# A nanobody against a Streptomyces peptidase inhibitor family I36 protein

Our target was a peptidase inhibitor family I36 protein from an unclassified Streptomyces.

Target sequence: MRRSVLKARITRSAGVALAAGVIGMGVMTTPAQAAAGSCYRDSICVWSKENFKGRYGRVEAQARHCTSSRSVGARSINNNTRFMLNMYSKTNCKGRVFSLNWGTKMKDGFPFPVKSFKTM

Starting nanobody, numbered sequentially along the chain: QVQLQESGGGLVQAGGSLRLSCTTSGLISSIENVSWFRQAPGEEREFVGAIYLSGGRTDYADSVKGRFTISRDNAKNTFYLQMNSLKTEDTAVYYCAAIARGYRDPSEVKLYWGQGTQVTVSS

The two are predicted to dock like this:
């Protein structure tokens, strides 16, 4: 007798979970707008196109560490670290430079594609 | 949200000095750094130097280190580029620019440009 009652409760809960799963897939709900340029804590996130689009890269922060791109360079960046970020026009932290403060992101308007960056 | 206006450009002989000014207005409390760039005819705009308002650190391009100095006057909301020992290759339009935080999203920054001022160094 108790197992049949538990089976009925479990079956109803499973049915609810399936219906919630279908609704949770967002079939009829517009997804919540993800914050553009989201980036894990203590990370530098880069995108090859403006507005946090295109090819994505992420590195964890290390103090005074230069990271180089192998591609066309970044055109949007989120500096979600506690470091100031120097951004360079050439690889190996060479060439022209500009900086982002800690905890800031920039979606467009770069004076050059960023091909390397260094935490300060 | 931020406006910048350069002044002080002109004609100067090689070896001479010139001081450029960049006056900031609008939401100036949102400014995080001010930079100078220059563009010679037929060339890309290049970085000259920057001052970072937190801590007052400065950086300079190798081509101008020891000759150019950036400073600020908080009372006038003005930044200066002091250019000494000028060379003919310093001839360019000079722009100031600011990185400033957005009003709606203070974590998002934008780069704002002035209109530029011509510097001509004659031999």
């Amino acid at each position: 007798m108790r197992r049949s009652v538990l089976k009925a409760r479990i079956t109803r809960s499973a049915g609810v979970a399936l219906a919630a799963g279908v609704i949770g897939m967002g079939v009829m709900t517009t997804p919540a707008q993800a914050a553009a340029g989201s980036c894990y804590r203590d990370s530098i996130c880069v995108w090859s196109k403006e507005n946090f689009k295109g090819r994505y890269g992420r590195v964890e922060a290390q103090a005074r560490h230069c990271t180089s791109s192998r591609s066309v360079g970044a055109r949007s960046i989120n500096n979600n670290t506690r470091f100031m970020l120097n951004m360079y026009s050439k690889t190996n932290c060479k060439g022209r430079v500009f900086s982002l403060n800690w905890g800031t992101k920039m979606k467009d308007g770069f004076p050059f594609p960023v091909k390397s960056f260094k935490t300060m | 949200q931020v406006q910048l206006q350069e002044s002080g450009g002109g004609l100067v002989q090689a070896g001479g000095s010139l001081r450029l000014s960049c006056t900031t207005s609008g939401l100036i409390s949102s400014i995080e750094n001010v930079s100078w760039f220059r563009q010679a005819p037929g060339e890309e705009r290049e970085f000259v130097g920057a001052i970072y308002l937190s801590g007052g650190r400065t950086d300079y391009a190798d081509s101008v280190k020891g000759r150019f100095t950036i400073s600020r006057d908080n009372a006038k909301n003005t930044f200066y580029l002091q250019m000494n020992s000028l060379k003919t290759e310093d001839t360019a339009v000079y722009y100031c620019a600011a990185i400033a935080r957005g009003y709606r999203d203070p974590s998002e920054v934008k780069l704002y440009w002035g209109q530029g001022t011509q510097v001509t160094v004659s031999s």

Every structure and binding outcome here was predicted by computer, and none was measured in an experiment.

## Y52→L

The first candidate carried Y52→L in the nanobody's CDR2, and it was a far poorer predicted binder than the start. The tyrosine had rested against target M84 and S99 and hydrogen-bonded to S99. With leucine, no reliable binding mode emerged, perhaps because both ring and hydroxyl were gone. The starting design remained the current lead.

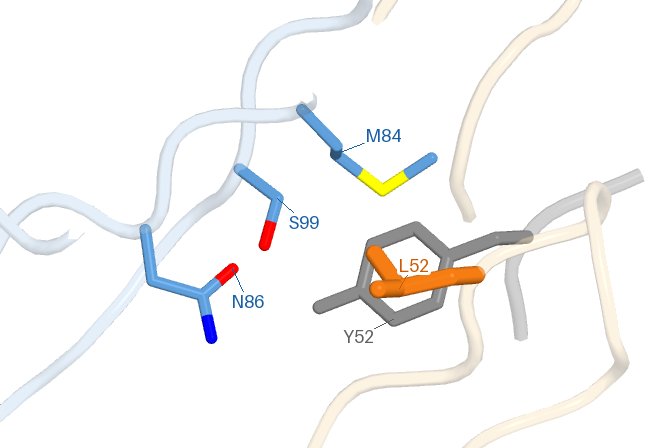
Y52→L beside target M84, N86 and S99, with the old side chain gray, the new one orange and target residues blue. Throughout, dashed lines are the polar contacts of just the one model drawn; the discussion ignores those that don't recur across predictions.

## I99→V and D105→T

Next came I99→V and D105→T in CDR3, together predicted to destabilize the complex severely. Binder I99 had touched target M106, and binder D105 had formed a salt bridge with target K105. One replacement shortened a nonpolar side chain and the other removed a charge, so either could explain why this candidate had no convincing placement.

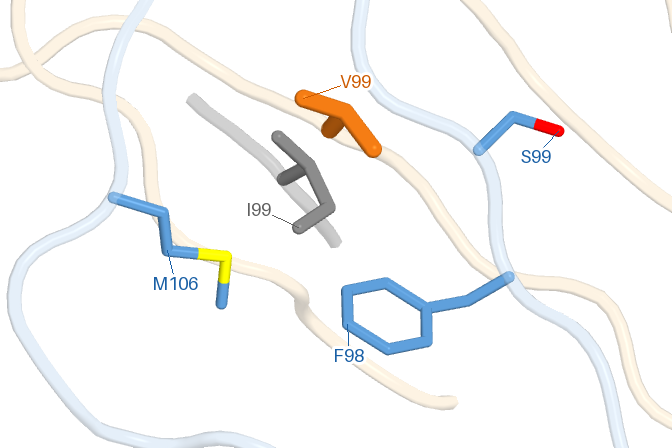
I99→V near target F98, S99 and M106.

## I99→W and S107→Y

Putting I99→W and S107→Y into CDR3 gave a much poorer predicted binder. In the current lead, I99 lay against target M106, while S107 made a backbone hydrogen bond with the backbone of target K105. The large rings may have crowded this region, although the modelled complex was too uncertain to show that.

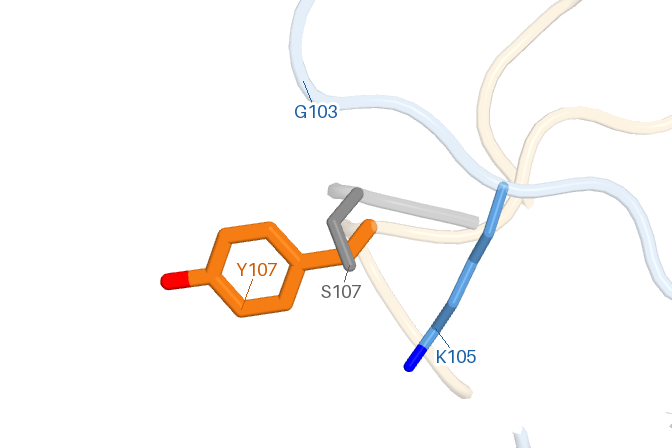
S107→Y, laid onto the earlier design's pose, with target G103 and K105.

## R101→N and L111→S

The CDR3 replacements R101→N and L111→S were predicted to destabilize the complex greatly. Binder R101 had only grazed target W102 and T104, whereas L111 had packed against target P111. You might suspect the loss of leucine's nonpolar surface, but the replacements came together and left no trustworthy structure to inspect. We still had the starting design as the current lead.

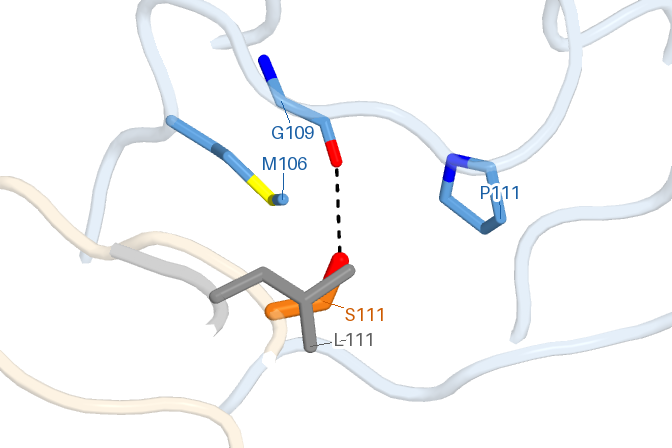
L111→S near target M106, G109 and P111.

## D59→N and K110→S

With D59→N in CDR2 and K110→S in CDR3, the candidate was a better predicted binder. Binder position 59 had no consistent contact before or after. K110 had none either, but the new serine hydrogen-bonded to target K107 and D108. A short hydroxyl side chain plausibly suited that polar loop, though it was not tested apart from N59.

The framework contacts changed too. Binder E43 took over the salt bridge to target R96 from E44, which now hydrogen-bonded to target S89, and binder E46 settled against R96. Binder F47 lost its contact with target V97, as did CDR1's E32 with target N101. Both replacements were carried forward.

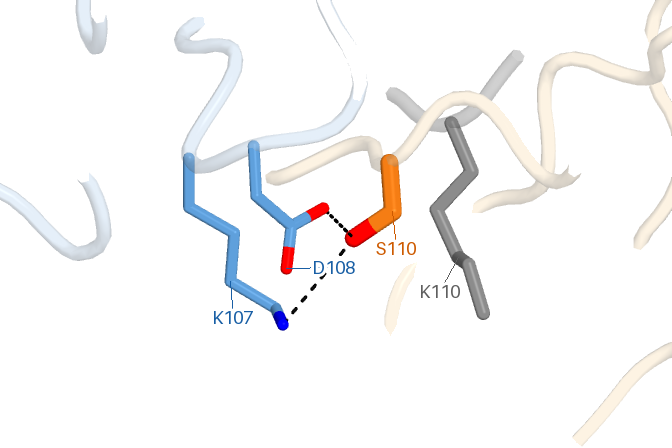
K110→S with target K107 and D108.

## S110→G and L111→F

Adding S110→G and L111→F in CDR3 produced a far poorer predicted binder, with no dependable bound arrangement. Glycine removed the hydroxyl beside target K107 and D108. In the current lead, L111 packed against target F98, M106 and G109, and its backbone bonded to that of D108. A looser backbone, lost hydrogen bonds or an ill-fitting ring could each have contributed.

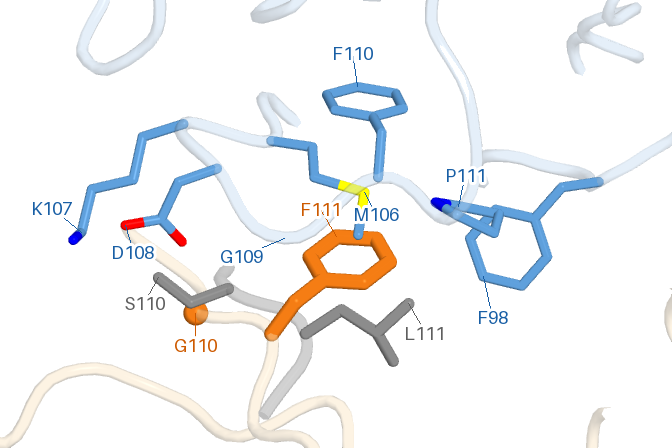
S110→G and L111→F, laid onto the earlier design's pose, with target F98 and M106 through P111.

## S110→Y

What about S110→Y alone? It was predicted to destabilize the complex sharply. Serine had hydrogen-bonded to target K107 and D108, while the tyrosine candidate could not be placed with confidence. Tyrosine also offered a hydroxyl, but at the end of a bulky ring, probably too far out to serve the same partners.

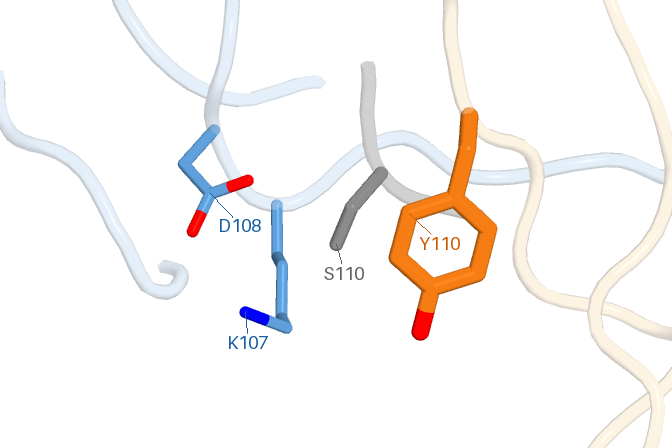
S110→Y beside target K107 and D108.

## D105→G

The single CDR3 replacement D105→G made the nanobody a much poorer predicted binder. It removed the carboxylate that had paired with target K105, and no clear binding mode remained. The earlier threonine candidate had also lacked this charge, which suggested that the salt bridge mattered, although glycine may have loosened the loop as well.

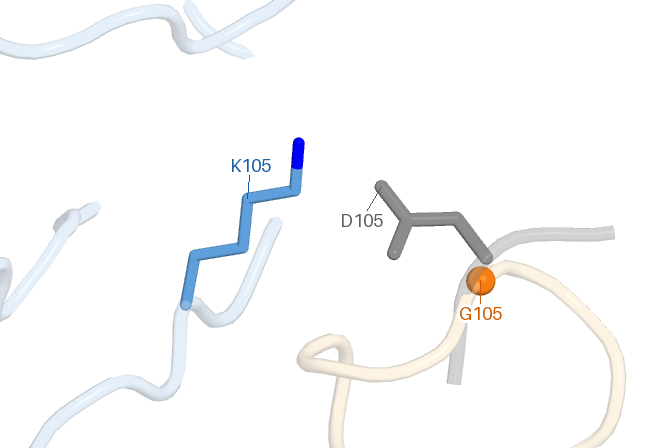
D105→G with target K105.

## L111→M

L111→M, again in CDR3, was predicted to stabilize the complex and entered the current lead. Methionine kept the backbone hydrogen bond to target D108 and the packing against G109, but leucine's contacts with target F98 and M106 no longer appeared. So the contacts did not explain the gain. A flexible, unbranched nonpolar side chain may simply have fitted more easily.

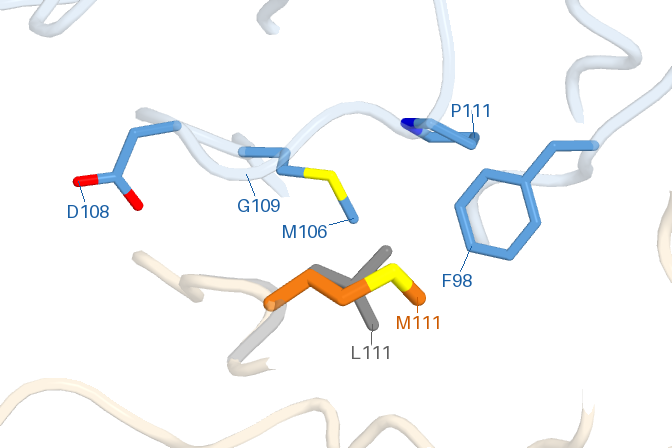
L111→M among target F98, M106, D108, G109 and P111.

## E108→Q and V109→D

The candidate with E108→Q and V109→D in CDR3 was a far poorer predicted binder. Binder E108 had lain against target F52, K105 and K107. V109 had packed against target T104 and M106 while pairing its backbone with K105 and K107. No credible complex emerged afterwards. Burying an aspartate beside methionine was probably costly, but losing the glutamate's charge could also have hurt.

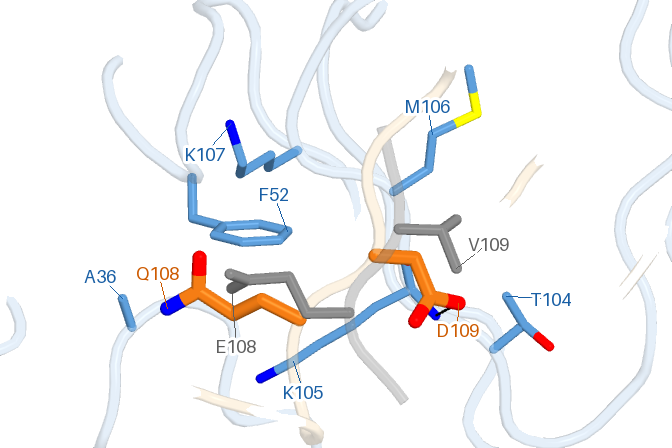
E108→Q and V109→D with target A36, F52 and T104 through K107.

## I99→L

I99→L in CDR3 yielded a better predicted binder. By this stage, the isoleucine had no persistent contact with the target, whereas leucine reached target M106. Moving the branch outward, at the same size, apparently suited that nonpolar neighbor. Valine and tryptophan may have been too short and too large, though neither was tried alone. Leucine was carried forward.

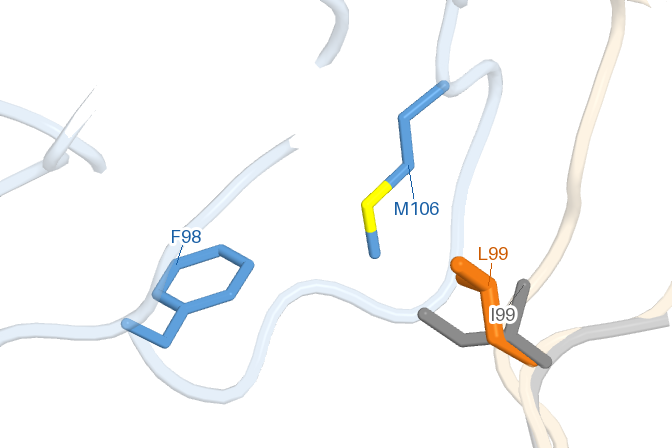
I99→L beside target F98 and M106.

## E108→N

The CDR3 replacement E108→N was predicted to destabilize the complex substantially. Locally, you would have seen little warning: asparagine still packed against target F52, K105 and K107, and even added a hydrogen bond to K105. But binder D105 lost its salt bridge to that lysine. A reasonable inference was that this lysine-rich patch favored negative charge, which a neutral hydrogen bond could not replace.

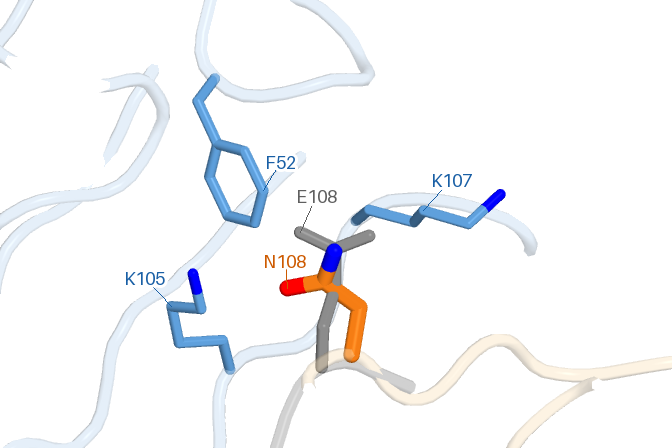
E108→N with target F52, K105 and K107.

## Y52→F and S110→D

Combining Y52→F in CDR2 with S110→D in CDR3 gave a much poorer predicted binder. Y52 had no stable contact in the current lead, and phenylalanine now packed against target M84 and S99. The aspartate, however, gave up serine's hydrogen bonds to target K107 and D108 and put a negative charge near D108's own.

The nanobody also shifted. Its N33 bonded to the backbone of target S99, and its E44 abandoned target S89 to pack against R96 and take the salt bridge from binder E43. Binder V109 lost its backbone bond to target K107. Charge repulsion was a plausible cause, though neither replacement was isolated.

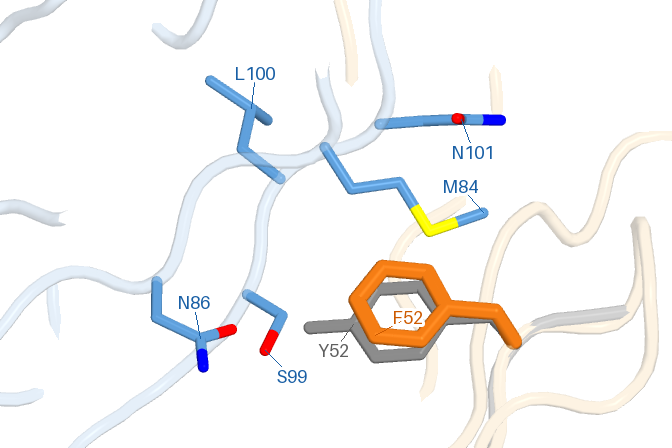
Y52→F, with the old binder laid onto the new pose, near target M84, N86 and S99 through N101.

## V109→A

On its own, V109→A in CDR3 was predicted to destabilize the complex severely. Valine had rested on target T104 and M106, with backbone bonds to K105 and K107. Alanine could in principle make those bonds too, yet the candidate found no reliable position on the target. Presumably the pairing needed more nonpolar support than one methyl group supplied.

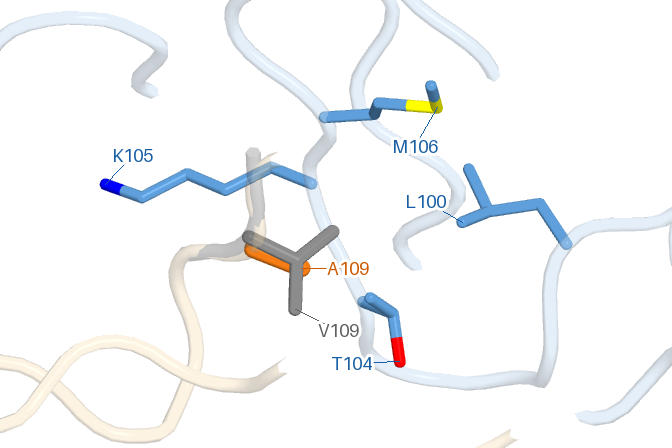
V109→A near target L100, T104, K105 and M106.

## S107→R and V109→L

Together, S107→R and V109→L in CDR3 were predicted to stabilize the complex. Arginine preserved the backbone pairing with target K105 and added a hydrogen bond to the backbone of target G103, presumably helped by its reach and flexibility. Leucine retained valine's backbone bonds to target K105 and K107 and its packing against T104, though not M106. Binder E108 also gained a salt bridge with target K105. Both replacements were kept, and neither could be credited alone.

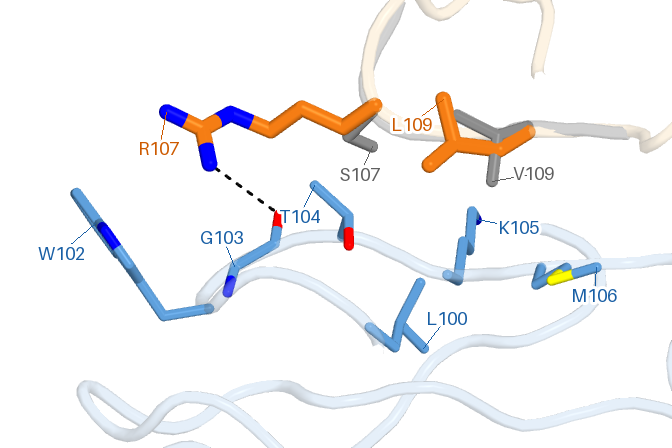
S107→R and V109→L with target L100 and W102 through M106.

## D59→N, I99→L, S107→R, V109→L, K110→S and L111→M together

That last candidate was the best overall, a far better predicted binder than the start, with a confidently modelled interface.

Final nanobody: QVQLQESGGGLVQAGGSLRLSCTTSGLISSIENVSWFRQAPGEEREFVGAIYLSGGRTNYADSVKGRFTISRDNAKNTFYLQMNSLKTEDTAVYYCAALARGYRDPRELSMYWGQGTQVTVSS

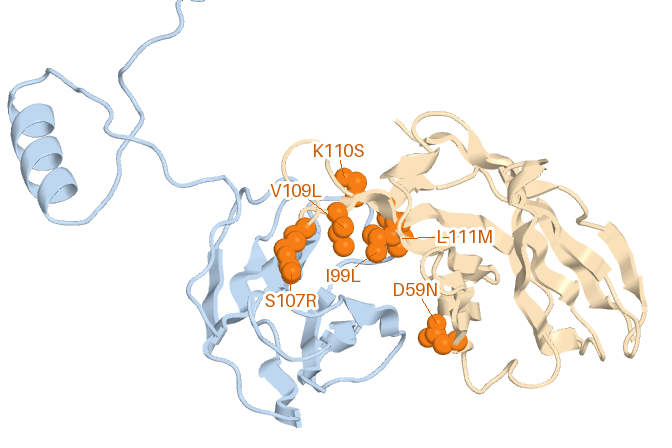
The whole final complex, with the target pale blue, the binder pale orange and side chains that differ from the start as orange spheres.

So what did this target want? The predictions favored a CDR3 whose positions 107, 109 and 111 paired their backbones with target K105, K107 and D108. Around that pairing, they favored acidic binder D105 and E108 facing target K105, a small hydroxyl at binder 110, and arginine at binder 107 reaching target G103. Medium-sized nonpolar side chains, binder L99, L109 and M111, covered target T104, M106 and G109. The framework, never varied, added F37, R45 and W113 against target P111, and E43, E44 and E46 around target R96.

The predictions disfavored removing the charge at binder 105 or 108, shrinking 109 to alanine, placing tyrosine at 110 and, in the starting design, leucine at 52. Less certainly, because the replacements came in pairs, they also argued against aspartate at binder 109 or 110 and aromatic rings at 99, 107 or 111.